# Reading a minibinder interface with UPF0102 protein HHL21_05305

The target was UPF0102 protein HHL21_05305, from the Telluria group: MWPLRLSAKQQEGRIGEQEALTYLQQRGLELVETNFNCKAGEIDLIMRERDTLVFVEVRKRSGKLKGAAADSITPAKKRRVICAAQLYLSRFPRMPECRIDVVTIDGDALEWLPNAIEM

The starting design was a helical minibinder of 94 residues: HLSYREQLIYFLYGVYHLLKAAKTNEEALAAVKYTLKQVKAFLEYMKKEYKKSKGDDKKMAENIIDILEEIVPIYKDKVERDEKIVAAERAARQ

Here is the predicted structure of the unmutated complex.
């Protein structure tokens, strides 16, 4: 009956996802799916803005020195997100308009970066 | 020089753009048929790579095979659906 035990890092990730979801919903995006996983990657949130499917990677930042240079998203993580998004899209009858956004959270500071990862 | 993951990304990128460029149902059908053929070809290639790979490369090849095997029936269904749509459009034009 008890839910799976989450590590401190997993709990922090879920909290960040919840904060990002709330923020994006307040700005008019609708939730489609959370935590899509496949064997080549994963996506934290899948949202919809009107007719555009929005794949969202959520990151808690630490030690920001320079925006792009201090970005906590590695090339390998970007590839996993891209793969997962492309696989998710394979299930649509028609290829929808889509983009990949990043939400960064540094304490209580949230930054939404639309189209931050190119497909 | 490309890793198996990079090969998958480039493959899916090509599929994404091909399908997105289709503006008519006939173009979409042609694109989906071509994609199904290419998915099957890539699957056969990855099966050969799996047999000769080891370690992390073999695990990645296995994952890609599983992914492509899931995609094949999806695209078979898309071909069937788009064939019906195109046939209906042609019938409606007289």
């Amino acid at each position: 009956m008890w839910p799976l035990r989450l590590s401190a890092k997993q709990q922090e990730g879920r909290i960040g996802e919840q904060e990002a979801l709330t923020y994006l919903q307040q700005r008019g995006l609708e939730l489609v799916e959370t935590n899509f996983n496949c064997k080549a990657g994963e996506i934290d949130l899948i949202m919809r803005e009107r007719d555009t499917l929005v794949f969202v990677e959520v990151r808690k930042r630490s030690g920001k020195l320079k925006g792009a240079a201090a970005d906590s998203i590695t090339p390998a993580k970007k590839r996993r997100v891209i793969c997962a998004a492309q696989l998710y899209l394979s299930r649509f009858p028609r290829m929808p308009e889509c983009r990949i956004d990043v939400v960064t959270i540094d304490g209580d500071a949230l930054e939404w970066l639309p189209n931050a990862i190119e497909m | 020089h490309l890793s198996y993951r990079e090969q998958l990304i480039y493959f899916l990128y090509g599929v994404y753009h091909l399908l997105k460029a289709a503006k008519t149902n006939e173009e979409a059908l042609a694109a989906v048929k071509y994609t199904l053929k290419q998915v099957k070809a890539f699957l056969e290639y990855m099966k050969k790579e799996y047999k000769k790979s080891k370690g992390d490369d073999k695990k990645m090849a296995e994952n890609i095979i599983d992914i492509l095997e899931e995609i094949v029936p999806i695209y078979k269904d898309k071909v069937e659906r788009d064939e019906k749509i195109v046939a209906a459009e042609r019938a409606a034009r007289q």

The site centred on a target helix bearing R79, R80, I82, C83, Q86, L87, L89 and S90. Beside it lay the target loop containing K39 and A40, the loop from F92 to M95, and residues C98 and M119. All structures and binding outcomes described here came from computation, not measurement.

Each mutant was built on and compared with the baseline, meaning the best design up to that point. Mutations always refer to the binder.

## Helices 2 and 3 against the target's S90 to R94

The complex between the target and the R81L mutant was predicted to be far weaker than the starting complex. Binder R81, on helix 3, had only grazed target P93, yet with leucine there the binder could not be placed reliably. So faint a contact did not explain so large a loss.

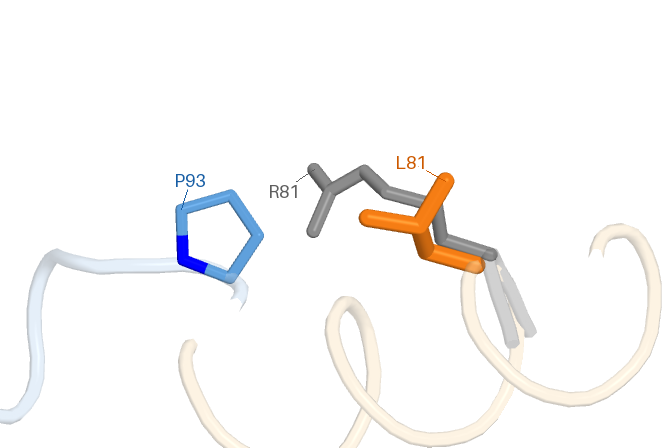
R81L near target P93, with the old side chain in gray, the new one in orange and the target in blue. Dashes in these pictures mark polar contacts in a single prediction; the discussion ignores those that don't recur across predictions.

With I71Q applied, predicted binding was greatly enhanced. The binder's isoleucine on helix 3 had scarcely reached target L87, whereas glutamine hydrogen-bonded to target S90, suggesting that a polar tip suited this spot. Binder R5 also gained packing against target R79, and binder N63 a hydrogen bond to the backbone of target K39, although binder R81 now lay near the like-charged target R94. This mutant became the baseline.

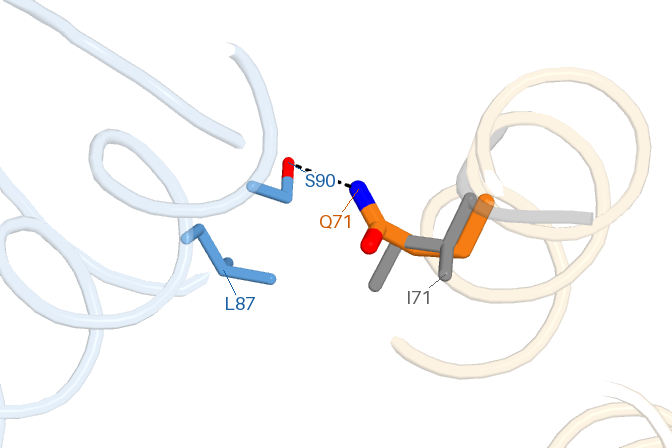
I71Q with target L87 and S90.

The N25K substitution sharply reduced predicted affinity. Binder N25, on helix 2, had hydrogen-bonded to target R94, but lysine found no lasting partner, and several contacts elsewhere disappeared. Its positive charge was probably unwelcome beside the arginine.

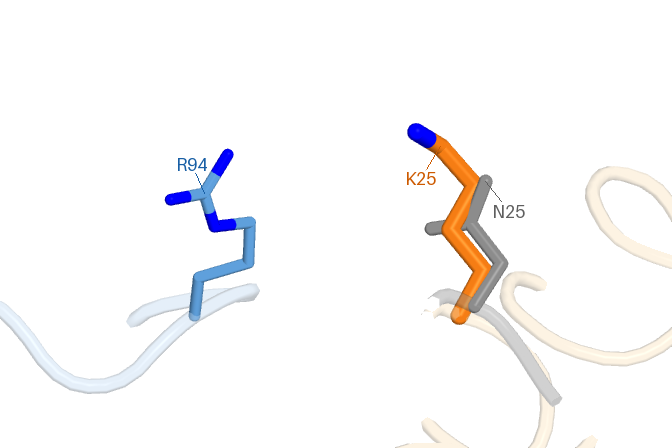
N25K with target R94.

The K78E mutant was modelled as binding far less tightly than the baseline. Binder K78, on helix 3, had hydrogen-bonded to the backbone of target S90 and F92, and the mutant yielded no dependable complex. Lysine can donate hydrogen bonds to backbone carbonyls near a helix end, while glutamate cannot, which plausibly accounted for the loss.

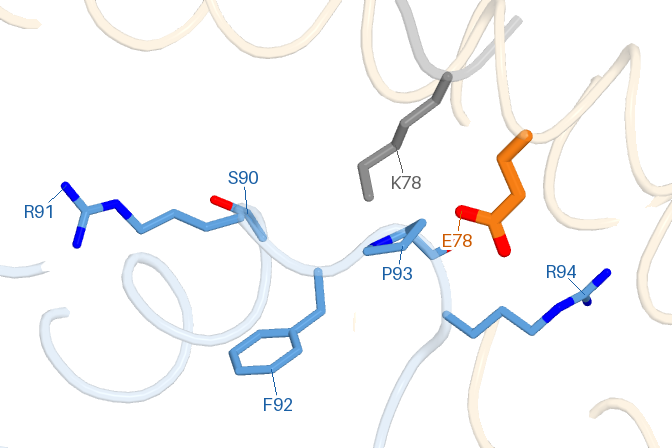
K78E with target S90, R91, F92, P93 and R94.

## The nonpolar centre and its rim

With L12N+L19E+R81S applied, binding was expected to be greatly reduced. On binder helix 1, L12 had rested against target Q86 and L87, and L19 against target M95, while binder R81 had lain against target P93. No trustworthy arrangement emerged for the mutant. Making two nonpolar contacts polar was a likely cost, but the three mutations could not be judged separately.

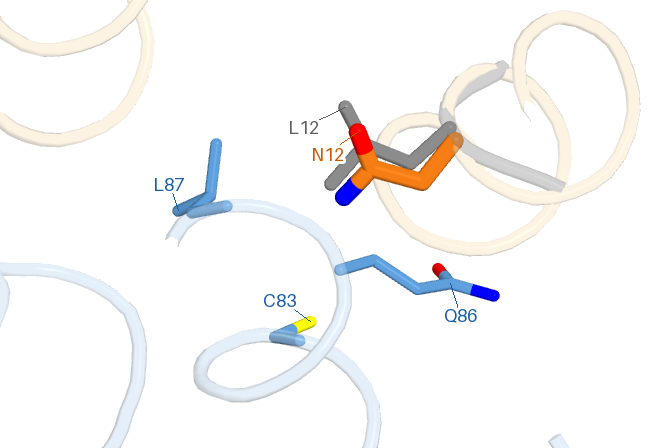
L12N with target C83, Q86 and L87, the mutant superimposed on the earlier design's pose.

The N25D substitution was roughly neutral for predicted affinity and was not kept. The binder's hydrogen bond to target R94 became a salt bridge, while binder N63 lost its bond to the backbone of target K39. Together with N25K, this suggested that position 25 needed a hydrogen-bond acceptor, whether neutral or charged.

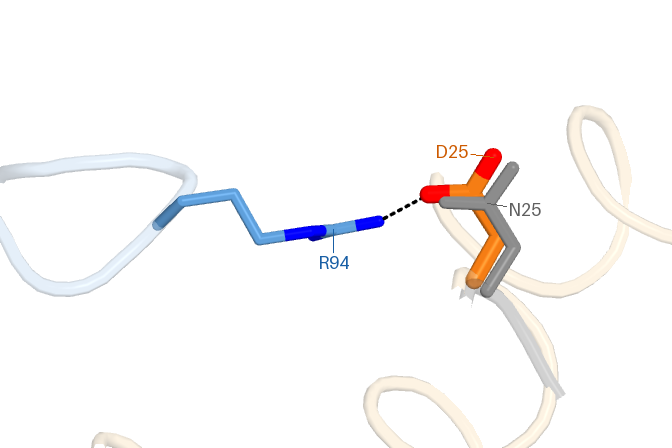
N25D with target R94.

The complex with the I67F mutant was computed to be far weaker than the baseline complex. Binder I67, on helix 3, had nestled among target K39, A40 and L87, and phenylalanine left the binding geometry uncertain. Both side chains are hydrophobic, so the ring's size or shape was the likelier problem.

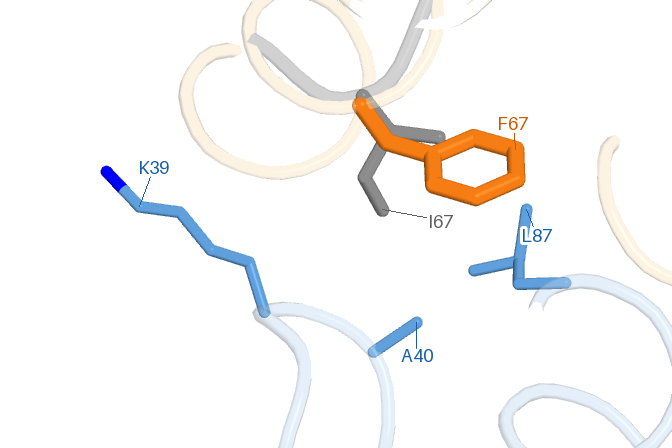
I67F with target K39, A40 and L87, overlaid on the earlier design's pose.

## Along the target helix and its flanking loops

With R5E+N63D+R81L applied, predicted binding fell steeply. Binder R5 had hydrogen-bonded to the backbone of target A40 and leaned on target R79, whereas glutamate only brushed target R79 and R80. Binder D63 kept the packing against target K39 without the backbone hydrogen bond, and binder L81 lost touch with target P93. R81L had been damaging alone in the starting design and may have contributed here, but the other mutations were not isolated.

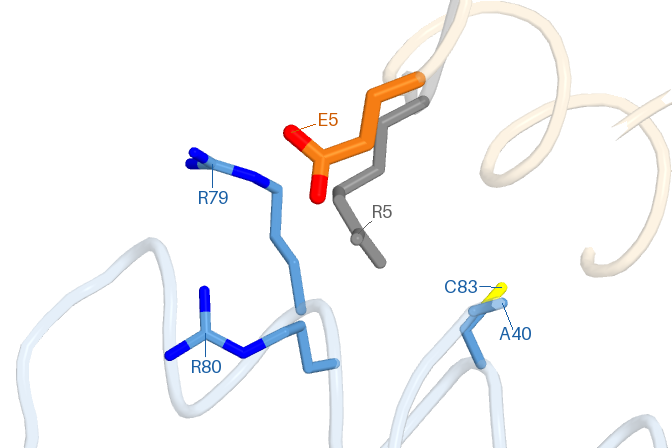
R5E with target A40, R79, R80 and C83.

The Y13L substitution left computed affinity about the same, and the baseline stood. Binder Y13, on helix 1, had packed against target M119, while leucine made only glancing contact with target Q86 and M119. The ring's packing apparently contributed little.

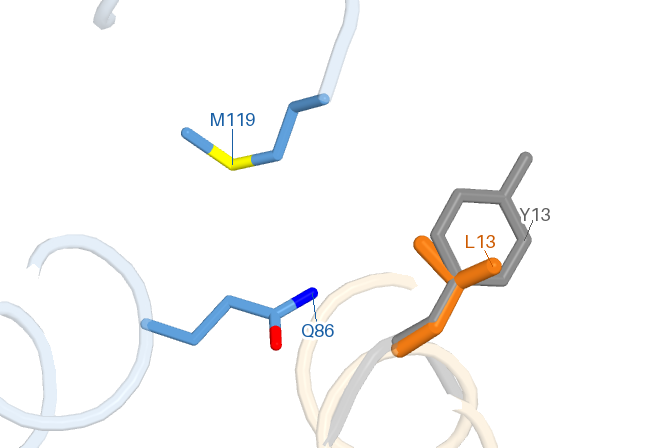
Y13L with target Q86 and M119.

The K78L mutant was predicted to bind far less tightly than the baseline. Leucine could not supply the hydrogen bonds to the backbone of target S90 and F92, and no reliable placement was found. Since a neutral replacement also fared badly, the K78E result probably reflected the loss of lysine's amino group and not just the added negative charge.

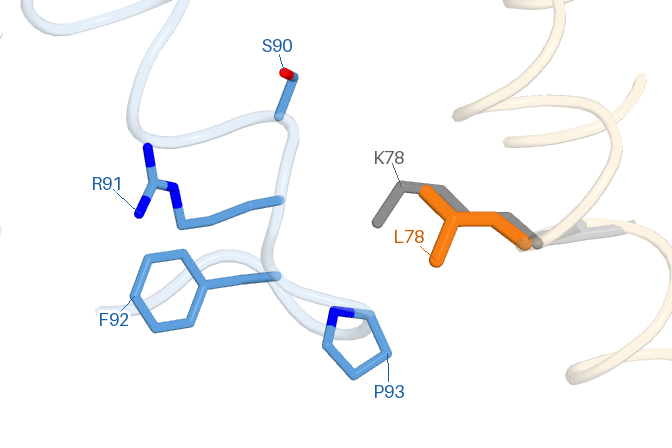
K78L with target S90, R91, F92 and P93.

With I9Y applied, modelled binding was enhanced. Binder I9, on helix 1, had contacted target R79 and C83, and tyrosine kept both while reaching target I82, presumably covering more of the helix with its ring. Binder L12 gained target C83, and binder Y13 formed a backbone hydrogen bond to target Q86. Binder R5 shifted its packing from target R79 to R80, and binder N63 lost its hydrogen bond to target K39. The baseline now carried I9Y+I71Q.

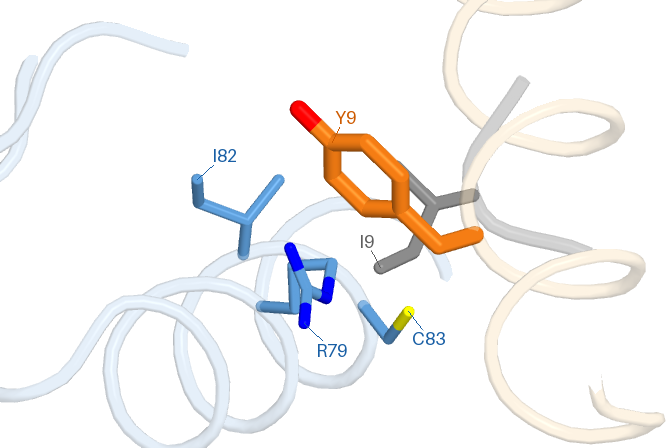
I9Y with target R79, I82 and C83.

The D66A substitution was essentially neutral for predicted affinity and was set aside. On binder helix 3, alanine still touched target K39 but gave up the aspartate's salt bridge to it. Salt bridges often add little where water competes for both charges, as may have happened here.

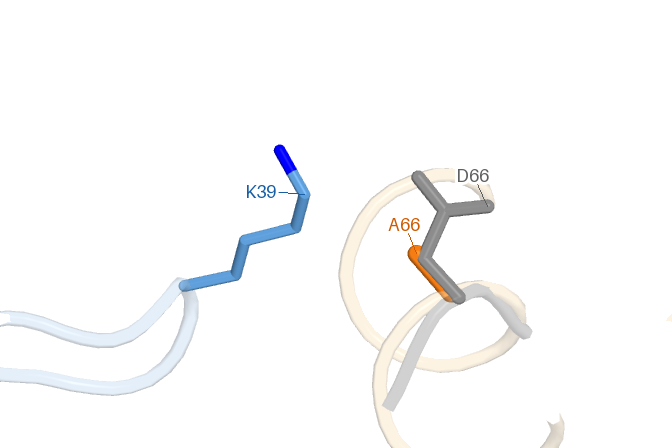
D66A with target K39.

The complex with the L8W+Y13W+R81Y mutant was expected to be much weaker than the baseline complex. Binder L8 had only skimmed target A40, and tryptophan settled against target L87. Binder W13, however, lacked the backbone hydrogen bond to target Q86, while binder Y81 retained contact with target P93. Binder R5 also lost its hold on target A40 and R80. The bulky rings may have shifted the fit, though no single mutation could be blamed.

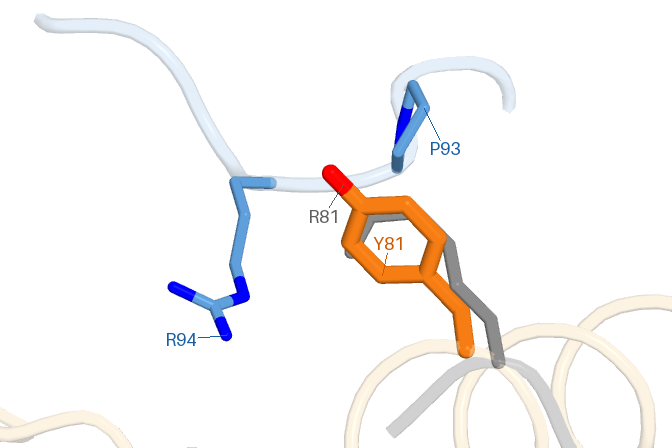
R81Y with target P93 and R94.

## Around the target's R94, R80 and K39

With D82K applied, predicted binding was greatly reduced. Binder D82, on helix 3, had formed a salt bridge with target R94, and the mutant had no well-defined binding mode. As with N25K, a new positive charge near that arginine probably caused repulsion.

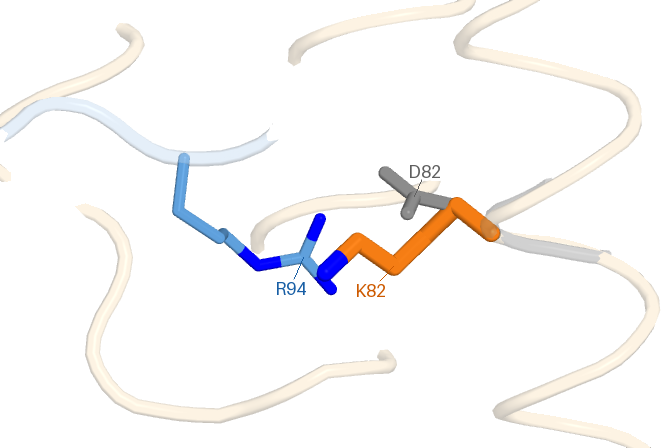
D82K with target R94, the mutant laid over the earlier design's pose.

The R5E+Y13T+A28N substitutions enhanced predicted affinity. Binder E5 formed a salt bridge with target R80, replacing the arginine's packing there and its bond to the backbone of target A40. Binder T13 kept the backbone hydrogen bond to target Q86 and added one from its side chain. On binder helix 2, A28 had hardly met target R94, whereas asparagine both packed against it and hydrogen-bonded to it.

Elsewhere, binder E6 gained packing against target R79 and binder A22 a backbone hydrogen bond to target R94, while binder D82 lost its salt bridge, which was therefore apparently dispensable. All three mutations entered the baseline. The credit belonged to the set, particularly as R5E had also appeared in a much poorer combination.

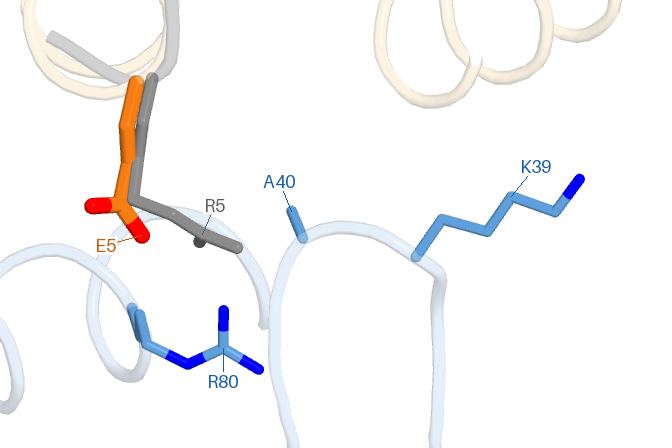
R5E with target K39, A40 and R80.

The T24Y mutant was computed to bind about as tightly as the baseline and was not retained. In this binder loop, threonine and tyrosine alike made only marginal contact with target R94, so the larger side chain seemed to have little to engage.

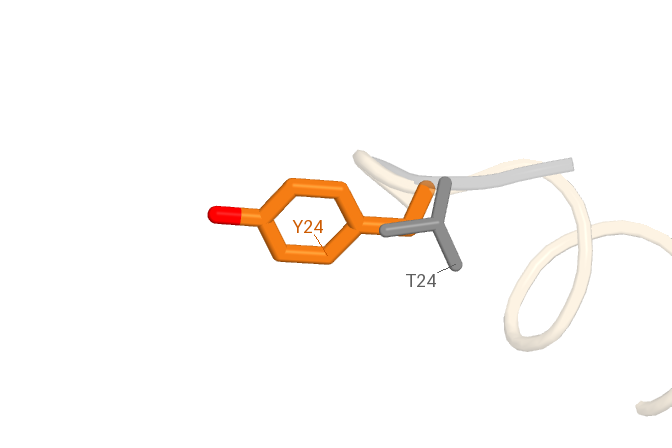
T24Y, with no target residue near enough to be drawn.

With D66W applied, predicted binding was maintained, and the baseline kept its aspartate. Tryptophan lay against target K39 without the salt bridge, just as alanine had. Neither charge nor size appeared to matter much at binder position 66.

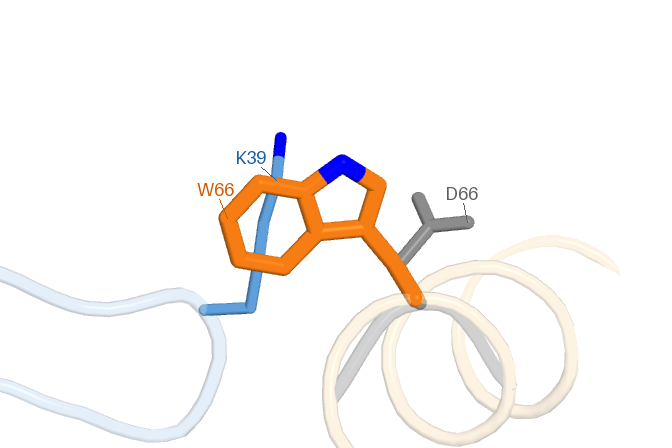
D66W with target K39.

## The interface as a whole

The best design carried R5E+I9Y+Y13T+A28N+I71Q, had a confidently modelled interface, and was predicted to bind far better than the start.

Its sequence was: HLSYEEQLYYFLTGVYHLLKAAKTNEENLAAVKYTLKQVKAFLEYMKKEYKKSKGDDKKMAENIIDILEEQVPIYKDKVERDEKIVAAERAARQ

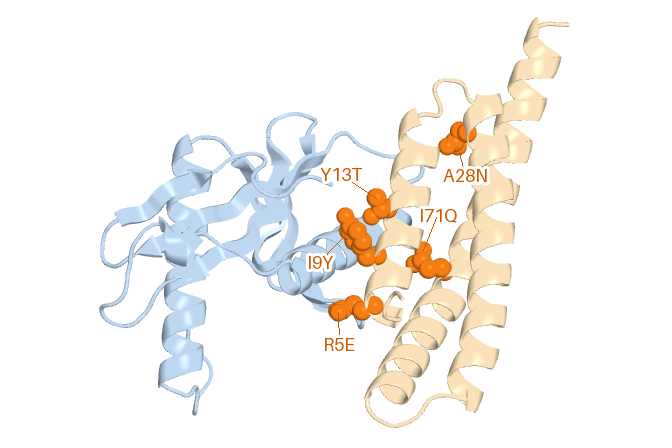
The final complex, with the target in pale blue, the binder in pale orange and the side chains that differ from the start as orange spheres.

The predictions favored a nonpolar centre bordered by well-placed hydrogen bonds. Single mutations gave the clearest evidence: tyrosine at binder position 9 to cover the target helix, isoleucine rather than phenylalanine at 67, glutamine at 71 for target S90, and lysine at 78 for the target backbone. Asparagine or aspartate suited binder position 25, and arginine was preferred to leucine at 81 for reasons the contacts left unclear.

Binder L12, Y16 and L19 completed the modelled nonpolar surface, though none was mutated alone, and binder E5, T13 and N28 were favored as a group. Binder positions 24 and 66 tolerated the replacements tried. The predictions argued against adding lysine near target R94, removing the hydrogen-bond donor at binder position 78, or crowding position 67, and, less certainly, against making the leucines at 12 and 19 polar.